Client: What surface of the target does this binder cover?

Consultant: A patch of strands and loops, with a little helix, on the replication protein A 14 kDa subunit from Clupeocephala. The interfaces are computer models, and every effect on binding is predicted from them, not measured.

Client: The target sequence is: MFLPRTRGKKTHSQQRNMSGVFESPKPRINASMLSQHVNRPVCLTGRVEKVHPSGKSFTLTDGEGKTVSVELNDPLDEELSGIVEVVGMVSNKGAVMATAYTALREEKIPFDLELYNEALKVVHDFPQYYPFQ

The starting antibody Fv is: VH: EVQLQESGPSLVKPSQTLSLTCSVTGDSNFIFTVSWIRKFPGNKLEYMGYIAYSEFIFYHPSLKSRISITRDTSKNQYYLQLNSVTTEDTATYYCASDFEAVWGAGTTVTVSS VL: DIVLTQSPATLSVTPGDSVSLSCRASQSVDNFLHWYQQKSHESPRLLIKYASTLESGIPSRFSGSGSGTDFTLSINSVETEDFGMYFCQQNYGQVDTFGGGTKLEIK

Structure prediction before any mutation:
Amino acid sequence: MFLPRTRGKKTHSQQRNMSGVFESPKPRINASMLSQHVNRPVCLTGRVEKVHPSGKSFTLTDGEGKTVSVELNDPLDEELSGIVEVVGMVSNKGAVMATAYTALREEKIPFDLELYNEALKVVHDFPQYYPFQ
Amino acid sequence: EVQLQESGPSLVKPSQTLSLTCSVTGDSNFIFTVSWIRKFPGNKLEYMGYIAYSEFIFYHPSLKSRISITRDTSKNQYYLQLNSVTTEDTATYYCASDFEAVWGAGTTVTVSS
Amino acid sequence: DIVLTQSPATLSVTPGDSVSLSCRASQSVDNFLHWYQQKSHESPRLLIKYASTLESGIPSRFSGSGSGTDFTLSINSVETEDFGMYFCQQNYGQVDTFGGGTKLEIK
């Protein structure tokens, strides 16, 4: 699993630790896990599909090909595309209400979203070995 | 900008199925969620259910046995079906999008024999 | 279901008065509490989302506060266009629910 590389502007949560260690207590999930995390913070990674013209929302497609809606408090101030990591709260309507996002660079080694998704399954299936999720 | 418009019958007989359509128009076809809400006589609001862009569907438990919410993205239309209606289903029905930030005008449905 | 109790049921004021409307939840909804206005013969209009975030296009005389179980919608210097019904709504629980409403009317 590649460590995320930061790109673009982050929202008010940009002061988190950027040492390449995923911060608890925000579990990394995919779309199929959203219903288990309603009203809880999560970290979701996917490929940008659509960006609303207002810049206040967009959709991500995860490594299983499932789409998640993301809502922002402040409009995007730049074009958003490619692989994005979102941190936010899951609504009871299955959206992620984001507090931060990071666009990942895919210059030399493309981000393998499907492989990332398989790693998520392992982490969630074996919590005794991955307590930091 | 996005507009929503409800359409369907204004009068339905008891035991029949109420079918409503929410048509979406405007500069953007992009809708993240569409919810159905109804307002009873006496100004009480009830959240009936929704369909998300990701196809997550929720139904109010009291309606779960007789409600269906569906969509046709090629037509930008969302549908509400409520089976076996009674006079207690008389209400003004609204569709709303984007976490209830944009509402349709509403359509009043009377259930009467 | 999470019950939202709004008070008062009716609030009679003169334009220019400042008012506060209460919404109390039967259990915590964190900040997942939203406020709507509905004038006669109109659709509901979202005013405040997530307890305190003003929706785009809503006048700054509207503000929201609270978290958990106790929430307040405040209108600083009521204008004639503000009269109508006000509803709170929560989307924290399994079932979204609305309060019974507060009618803001001219004295």
């Amino acid at each position: 699993m590649f460590l995320p590389r930061t790109r673009g502007k982050k929202t008010h949560s940009q002061q988190r630790n950027m040492s390449g260690v995923f911060e608890s207590p925000k579990p990394r999930i995919n779309a199929s896990m959203l219903s288990q995390h309603v009203n809880r913070p999560v970290c979701l990674t996917g490929r940008v599909e659509k960006v609303h013209p207002s810049g206040k929302s967009f959709t991500l497609t995860d490594g299983e090909g499932k789409t998640v809606s993301v809502e922002l408090n402040d409009p995007l101030d730049e074009e958003l595309s490619g692989i994005v990591e979102v941190v936010g709260m899951v609504s009871n309507k299955g959206a992620v209400m984001a507090t931060a996002y990071t666009a990942l660079r895919e210059e030399k080694i493309p981000f393998d979203l499907e492989l990332y998704n398989e790693a998520l399954k392992v982490v969630h299936d074996f919590p005794q070995y991955y307590p930091f999720q | 900008e996005v507009q929503l418009q409800e359409s369907g019958p204004s009068l339905v007989k008891p035991s029949q199925t109420l079918s409503l359509t929410c048509s979406v128009t405007g500069d953007s076809n992009f809708i993240f969620t569409v919810s159905w809400i109804r307002k009873f006589p006496g100004n009480k609001l009830e959240y009936m259910g929704y369909i998300a862009y990701s196809e997550f569907i929720f139904y109010h438990p009291s309606l779960k046995s007789r409600i269906s919410i569906t969509r046709d993205t090629s037509k930008n239309q969302y549908y509400l079906q409520l089976n076996s209606v009674t006079t207690e289903d008389t209400a003004t029905y609204y569709c709303a999008s984007d976490f209830e930030a944009v509402w349709g005008a509403g359509t009043t449905v009377t259930v009467s024999s | 279901d999470i019950v939202l109790t709004q008070s008062p049921a009716t609030l009679s004021v003169t334009p220019g008065d400042s008012v506060s409307l209460s919404c109390r939840a039967s259990q915590s909804v964190d900040n997942f509490l939203h406020w709507y206005q509905q004038k006669s013969h109109e659709s509901p209009r979202l005013l405040i989302k997530y307890a305190s975030t003003l929706e785009s296009g809503i006048p700054s005389r509207f503000s929201g506060s609270g978290s958990g179980t106790d929430f307040t919608l405040s209108i600083n210097s009521v204008e004639t266009e503000d009269f109508g019904m006000y509803f709170c709504q929560q989307n924290y629980g399994q079932v979204d629910t609305f309060g019974g409403g507060t009618k803001l009317e001219i004295k």

Consultant: H: and L: mark the binder's heavy and light chains, and unprefixed residues are the target's. Numbering is sequential along each chain.

Client: Take Y to D at position H:50, in CDR-H2. The starting design has no reliable placement, so the tyrosine's contacts are unknown. Does this weaken or strengthen the grip?

Consultant: It weakens the predicted grip, so the start remains the parent sequence. The mutant cannot be placed reliably either, leaving no contacts to explain why.

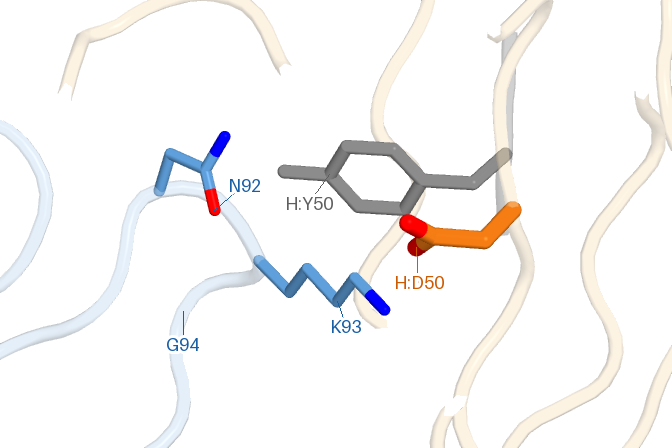
Y to D at position H:50, with the old side chain gray, the new one orange, and target N92, K93 and G94 blue. Each close-up shows one of several predicted models, with close polar atoms joined by dashes; the discussion ignores those that don't recur across predictions.

Client: True or false: Y to I at position H:53, another CDR-H2 tyrosine with unknown contacts, costs some binding.

Consultant: False; predicted binding improves, and this becomes the parent sequence. The binder now settles with isoleucine against T67. A compact, branched side chain probably suits that strand better than a ring.

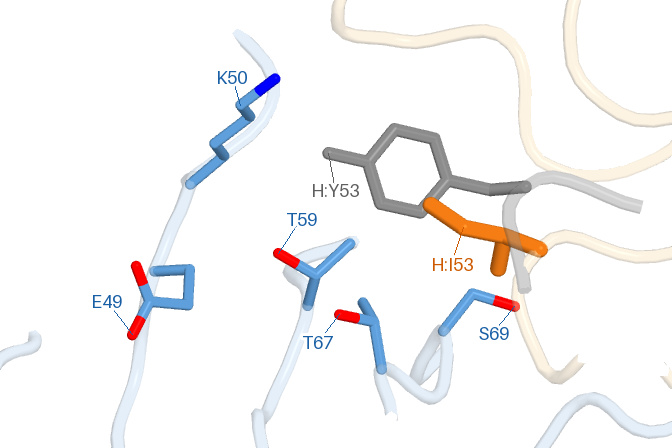
Y to I at position H:53, with target T59, T67 and S69.

Client: Next door, H:S54 only grazes L34, T67 and G94. Does S to E at position H:54 impair binding?

Consultant: No, it improves modelled binding and is carried forward. Glutamate lies against K66 and T67, hydrogen bonding to the latter's backbone and side chain. It likely supplies contact that serine is too small to make.

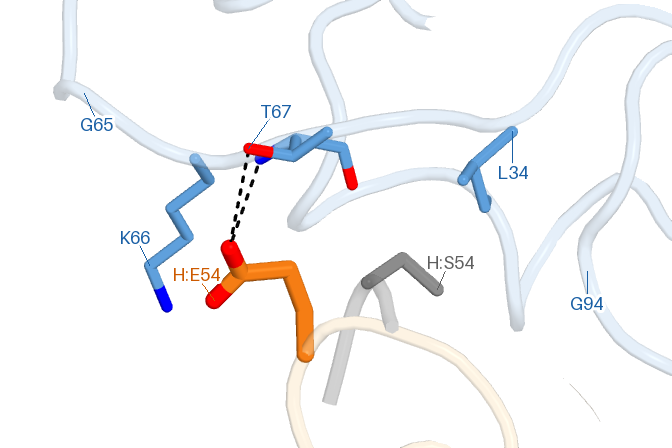
S to E at position H:54, with target L34, K66 and T67.

Client: In CDR-H1, H:F30 touches K50, H52, S57, F58 and T59. Compare F to L at position H:30 with the parent sequence: which binds more tightly?

Consultant: The parent sequence, by prediction. Leucine keeps only K50 and H52, suggesting that it takes the broad ring to span this patch.

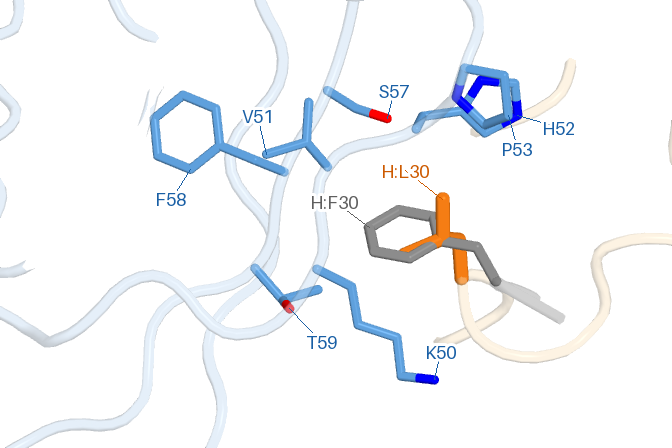
F to L at position H:30, with target K50, H52, S57, F58 and T59.

Client: H:E100 in CDR-H3 rests on H52 and hydrogen bonds to it. Does E to P at position H:100 improve affinity?

Consultant: No, computed affinity drops. Proline makes no lasting contact, and neighbouring H:F99 loses E71. The missing hydrogen bond and a constrained loop may both contribute.

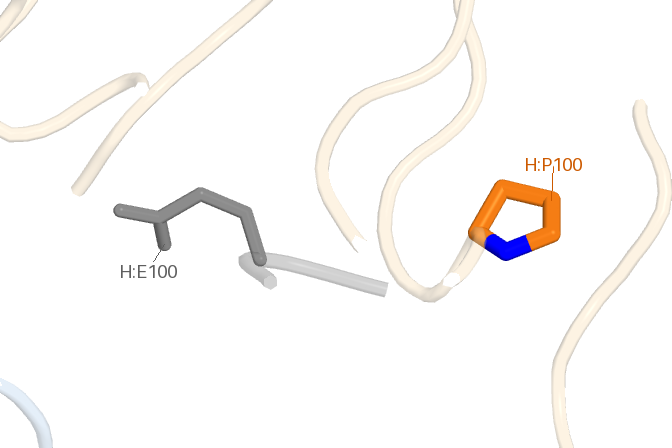
E to P at position H:100, with the old binder overlaid on the new pose.

Client: H:E54 holds K66 and T67. Does E to I at position H:54 leave binding intact?

Consultant: Yes, predicted binding is essentially untouched, and glutamate stays. The binder shifts, isoleucine meets L34, and H:N29 hydrogen bonds to K50, which may offset the lost bonds to T67.

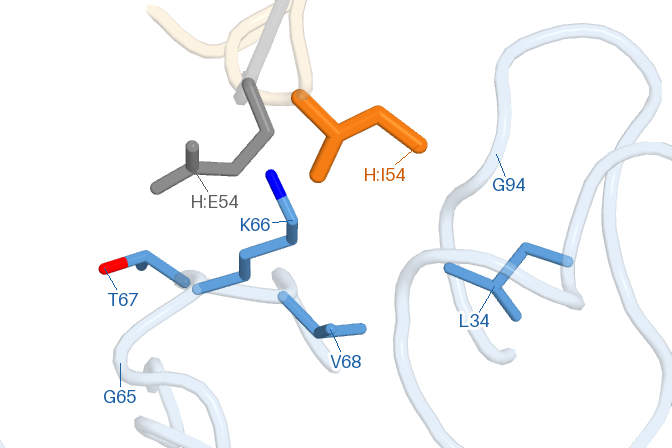
E to I at position H:54, with target L34, K66 and T67.

Client: Does replacing that same glutamate, with E to Y at position H:54, weaken or strengthen the grip?

Consultant: It weakens the modelled grip. Tyrosine keeps the packing and the bond to T67's backbone, but not the bond to its side chain, and L:F32 loses M97. The ring perhaps fits too awkwardly to compensate.

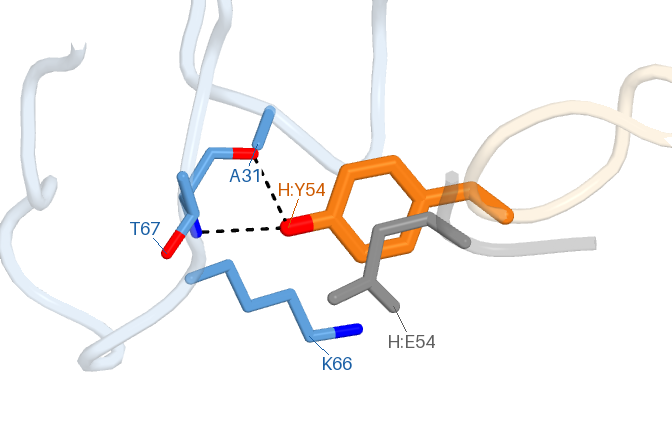
E to Y at position H:54, with target K66 and T67 and the old binder overlaid on the new pose.

Client: H:F56 in CDR-H2 sits against S35, K93 and G94. True or false: F to Y at position H:56 costs some binding.

Consultant: True, a loss is predicted. Tyrosine has no stable contact there, possibly because its hydroxyl is hard to accommodate without a partner.

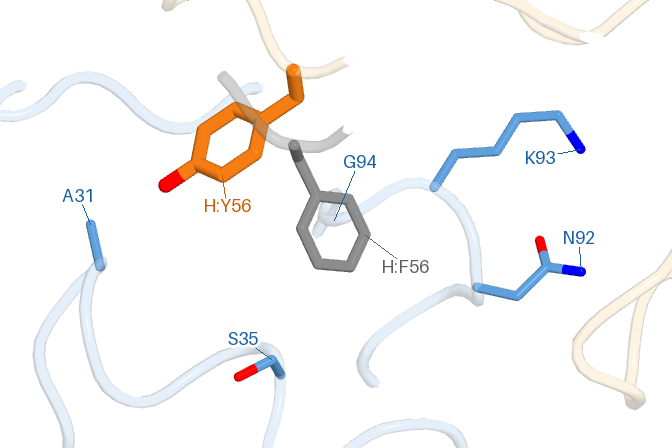
F to Y at position H:56, with target S35, K93 and G94.

Client: In CDR-L3, L:D96 hydrogen bonds to N92 and forms a salt bridge with K93. Does D to W at position L:96 impair binding?

Consultant: Yes, predicted binding is severely impaired, and the binder's placement becomes uncertain. A bulky, neutral ring cannot replace the charge pair, which probably anchors the complex.

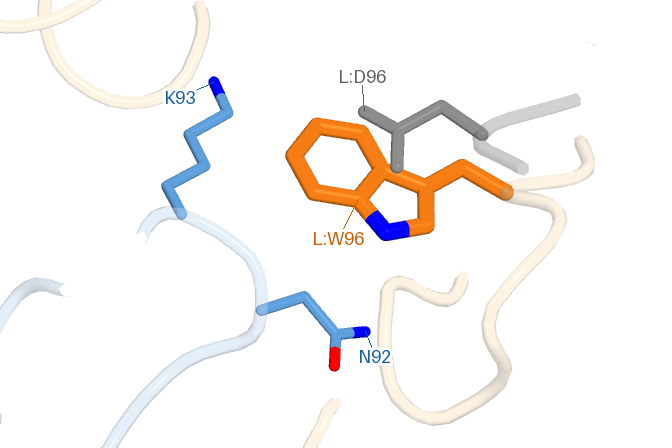
D to W at position L:96, with target N92 and K93.

Client: H:S28 in CDR-H1 just brushes H52. Which binds more tightly, the mutant with S to D at position H:28 or the parent sequence?

Consultant: Neither; they look equivalent in the predictions, so serine stays. Aspartate finds no consistent partner, suggesting that this side chain matters little.

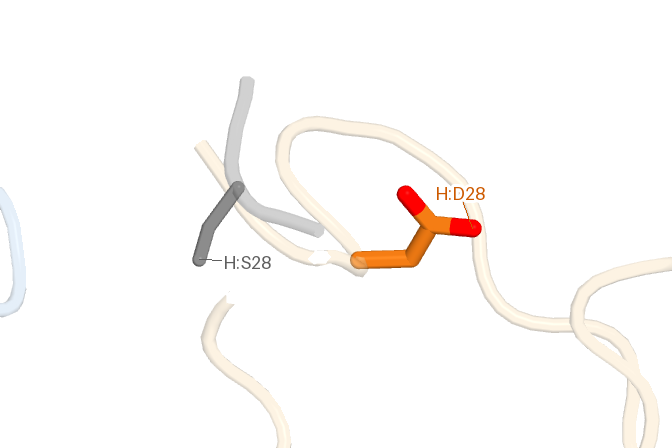
S to D at position H:28, with the old binder overlaid on the new pose.

Client: Framework residue L:K49 lies near K56, another positive charge. Does K to M at position L:49 improve affinity?

Consultant: No, expected affinity drops. Methionine removes the apparent repulsion but makes no steady contact itself. The contacts do not clearly explain the loss.

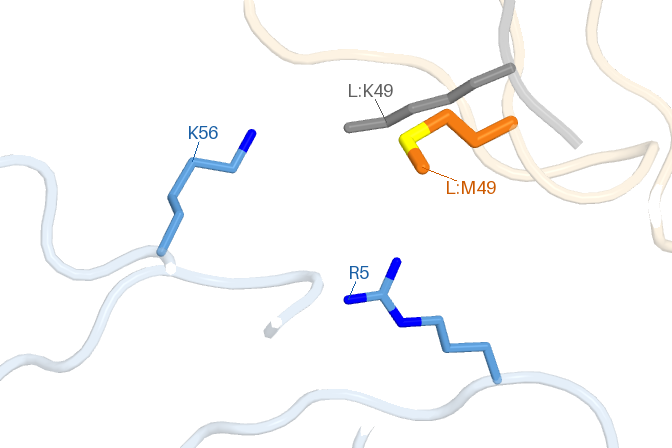
K to M at position L:49, with target R5 and K56.

Client: H:I53 leans on T67. Does I to F at position H:53 leave binding intact?

Consultant: No, it impairs computed binding. The ring meets S69 instead, and H:E54 loses its packing against T67. As with the original tyrosine, an aromatic seems to fit poorly.

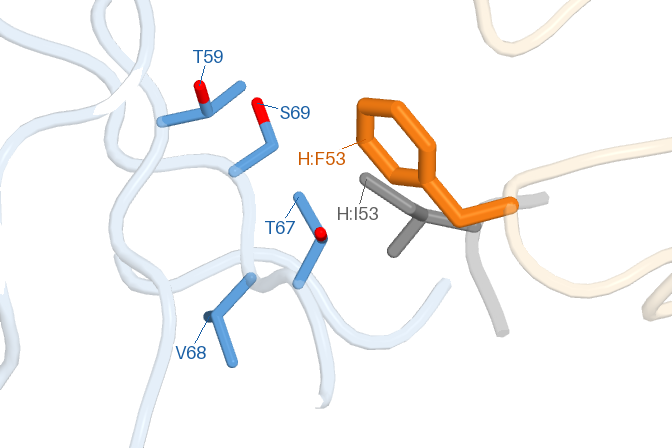
I to F at position H:53, with target T67 and S69.

Client: H:F32 in CDR-H1 has no persistent target contact. Does F to H at position H:32 weaken or strengthen the grip?

Consultant: It greatly strengthens the predicted grip, and this mutant becomes the parent sequence. Histidine only skims H52, but H:D27 now touches and hydrogen bonds to that residue, while the H:S28 backbone bonds to K50. The benefit looks indirect, perhaps through a better seated loop.

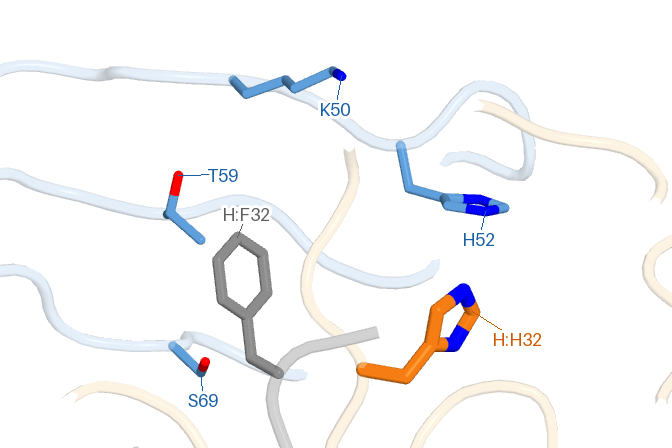
F to H at position H:32, with target K50 and H52.

Client: H:F56 now touches L34, K93 and G94. True or false: F to W at position H:56 costs some binding.

Consultant: True, modelled binding falls. Tryptophan keeps those contacts and adds S35, but the bonds from H:D27 to H52 and H:S28 to K50 disappear. The larger ring may nudge the binder at CDR-H1's expense.

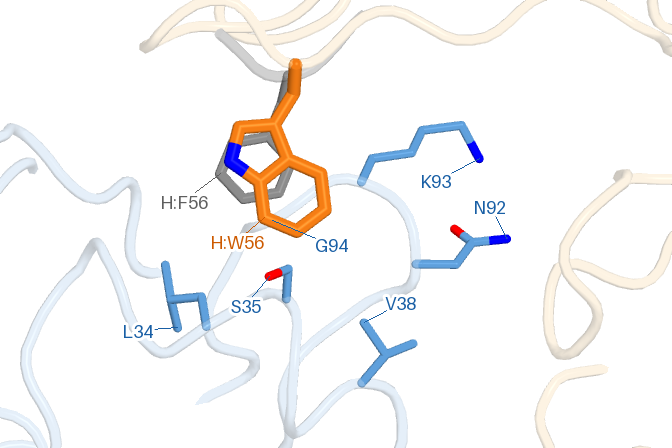
F to W at position H:56, with target L34, S35, K93 and G94.

Client: H:A101 in CDR-H3 makes no regular contact with the target. Does A to G at position H:101 impair binding?

Consultant: Yes, predicted binding falls sharply. Glycine makes no regular contact either, yet the same CDR-H1 hydrogen bonds vanish. Added flexibility or the missing methyl may unsettle the loops.

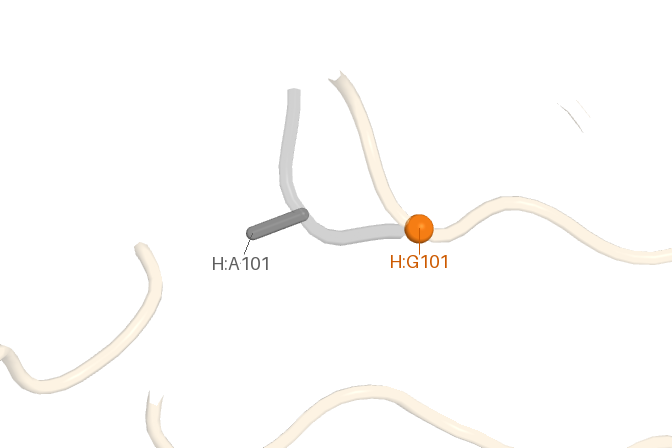
Close-up of A to G at position H:101.

Client: L:N91 in CDR-L3 hydrogen bonds to N92 through its own backbone. Compare N to V at position L:91 with the parent sequence: which binds more tightly?

Consultant: Neither; their computed binding is about equal, and asparagine stays. Some heavy-chain contacts change, but valine keeps the backbone bond, which probably explains the tolerance.

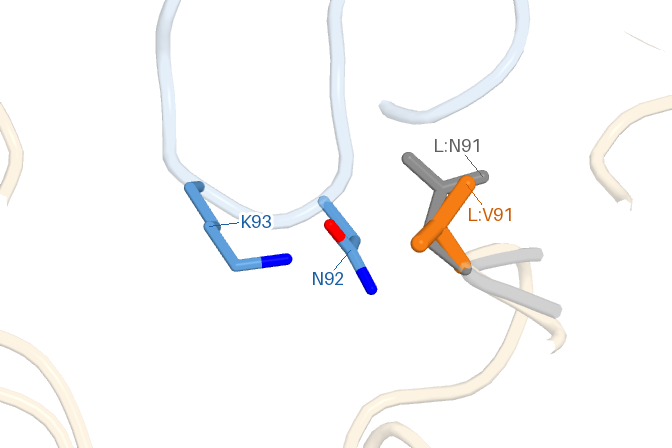
N to V at position L:91, with target N92 and K93.

Client: Which design comes out best overall?

Consultant: The one combining Y to I at position H:53, S to E at position H:54 and F to H at position H:32. It is predicted to bind far better than the start, with a confidently modelled interface.

Its sequence is: VH: EVQLQESGPSLVKPSQTLSLTCSVTGDSNFIHTVSWIRKFPGNKLEYMGYIAIEEFIFYHPSLKSRISITRDTSKNQYYLQLNSVTTEDTATYYCASDFEAVWGAGTTVTVSS VL: DIVLTQSPATLSVTPGDSVSLSCRASQSVDNFLHWYQQKSHESPRLLIKYASTLESGIPSRFSGSGSGTDFTLSINSVETEDFGMYFCQQNYGQVDTFGGGTKLEIK

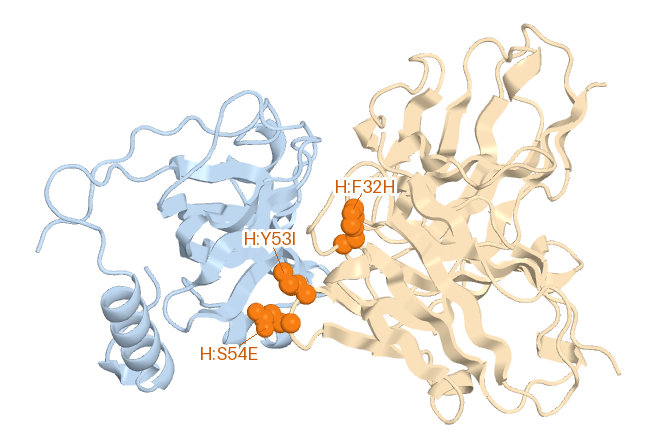
The whole final complex, with the target pale blue, the binder pale orange and the substituted side chains as orange spheres.

Client: What does this target want from a binder?

Consultant: The predictions favor acidic side chains facing its lysines and polar groups. L:D96 and H:D98 pair with K93, which H:Y47 and H:Y50 also touch. H:E100 pairs with K56 and bonds to H52 and S54, while H:D27 also bonds to H52. Phenylalanines supply broad packing: H:F30 across the patch from K50 to T59, H:F56 against L34, K93 and G94, and the unvaried H:F99 around K56 and E71.

They also favor a branched aliphatic at H:53, glutamate or isoleucine at H:54, and histidine at H:32 and alanine at H:101, which seem to support the loops. They disfavor aromatics at H:53, tyrosine at H:54, enlarging H:F56, shrinking H:F30, aspartate at H:50, proline at H:100, glycine at H:101, methionine at L:49 and a bulky, neutral replacement for L:D96.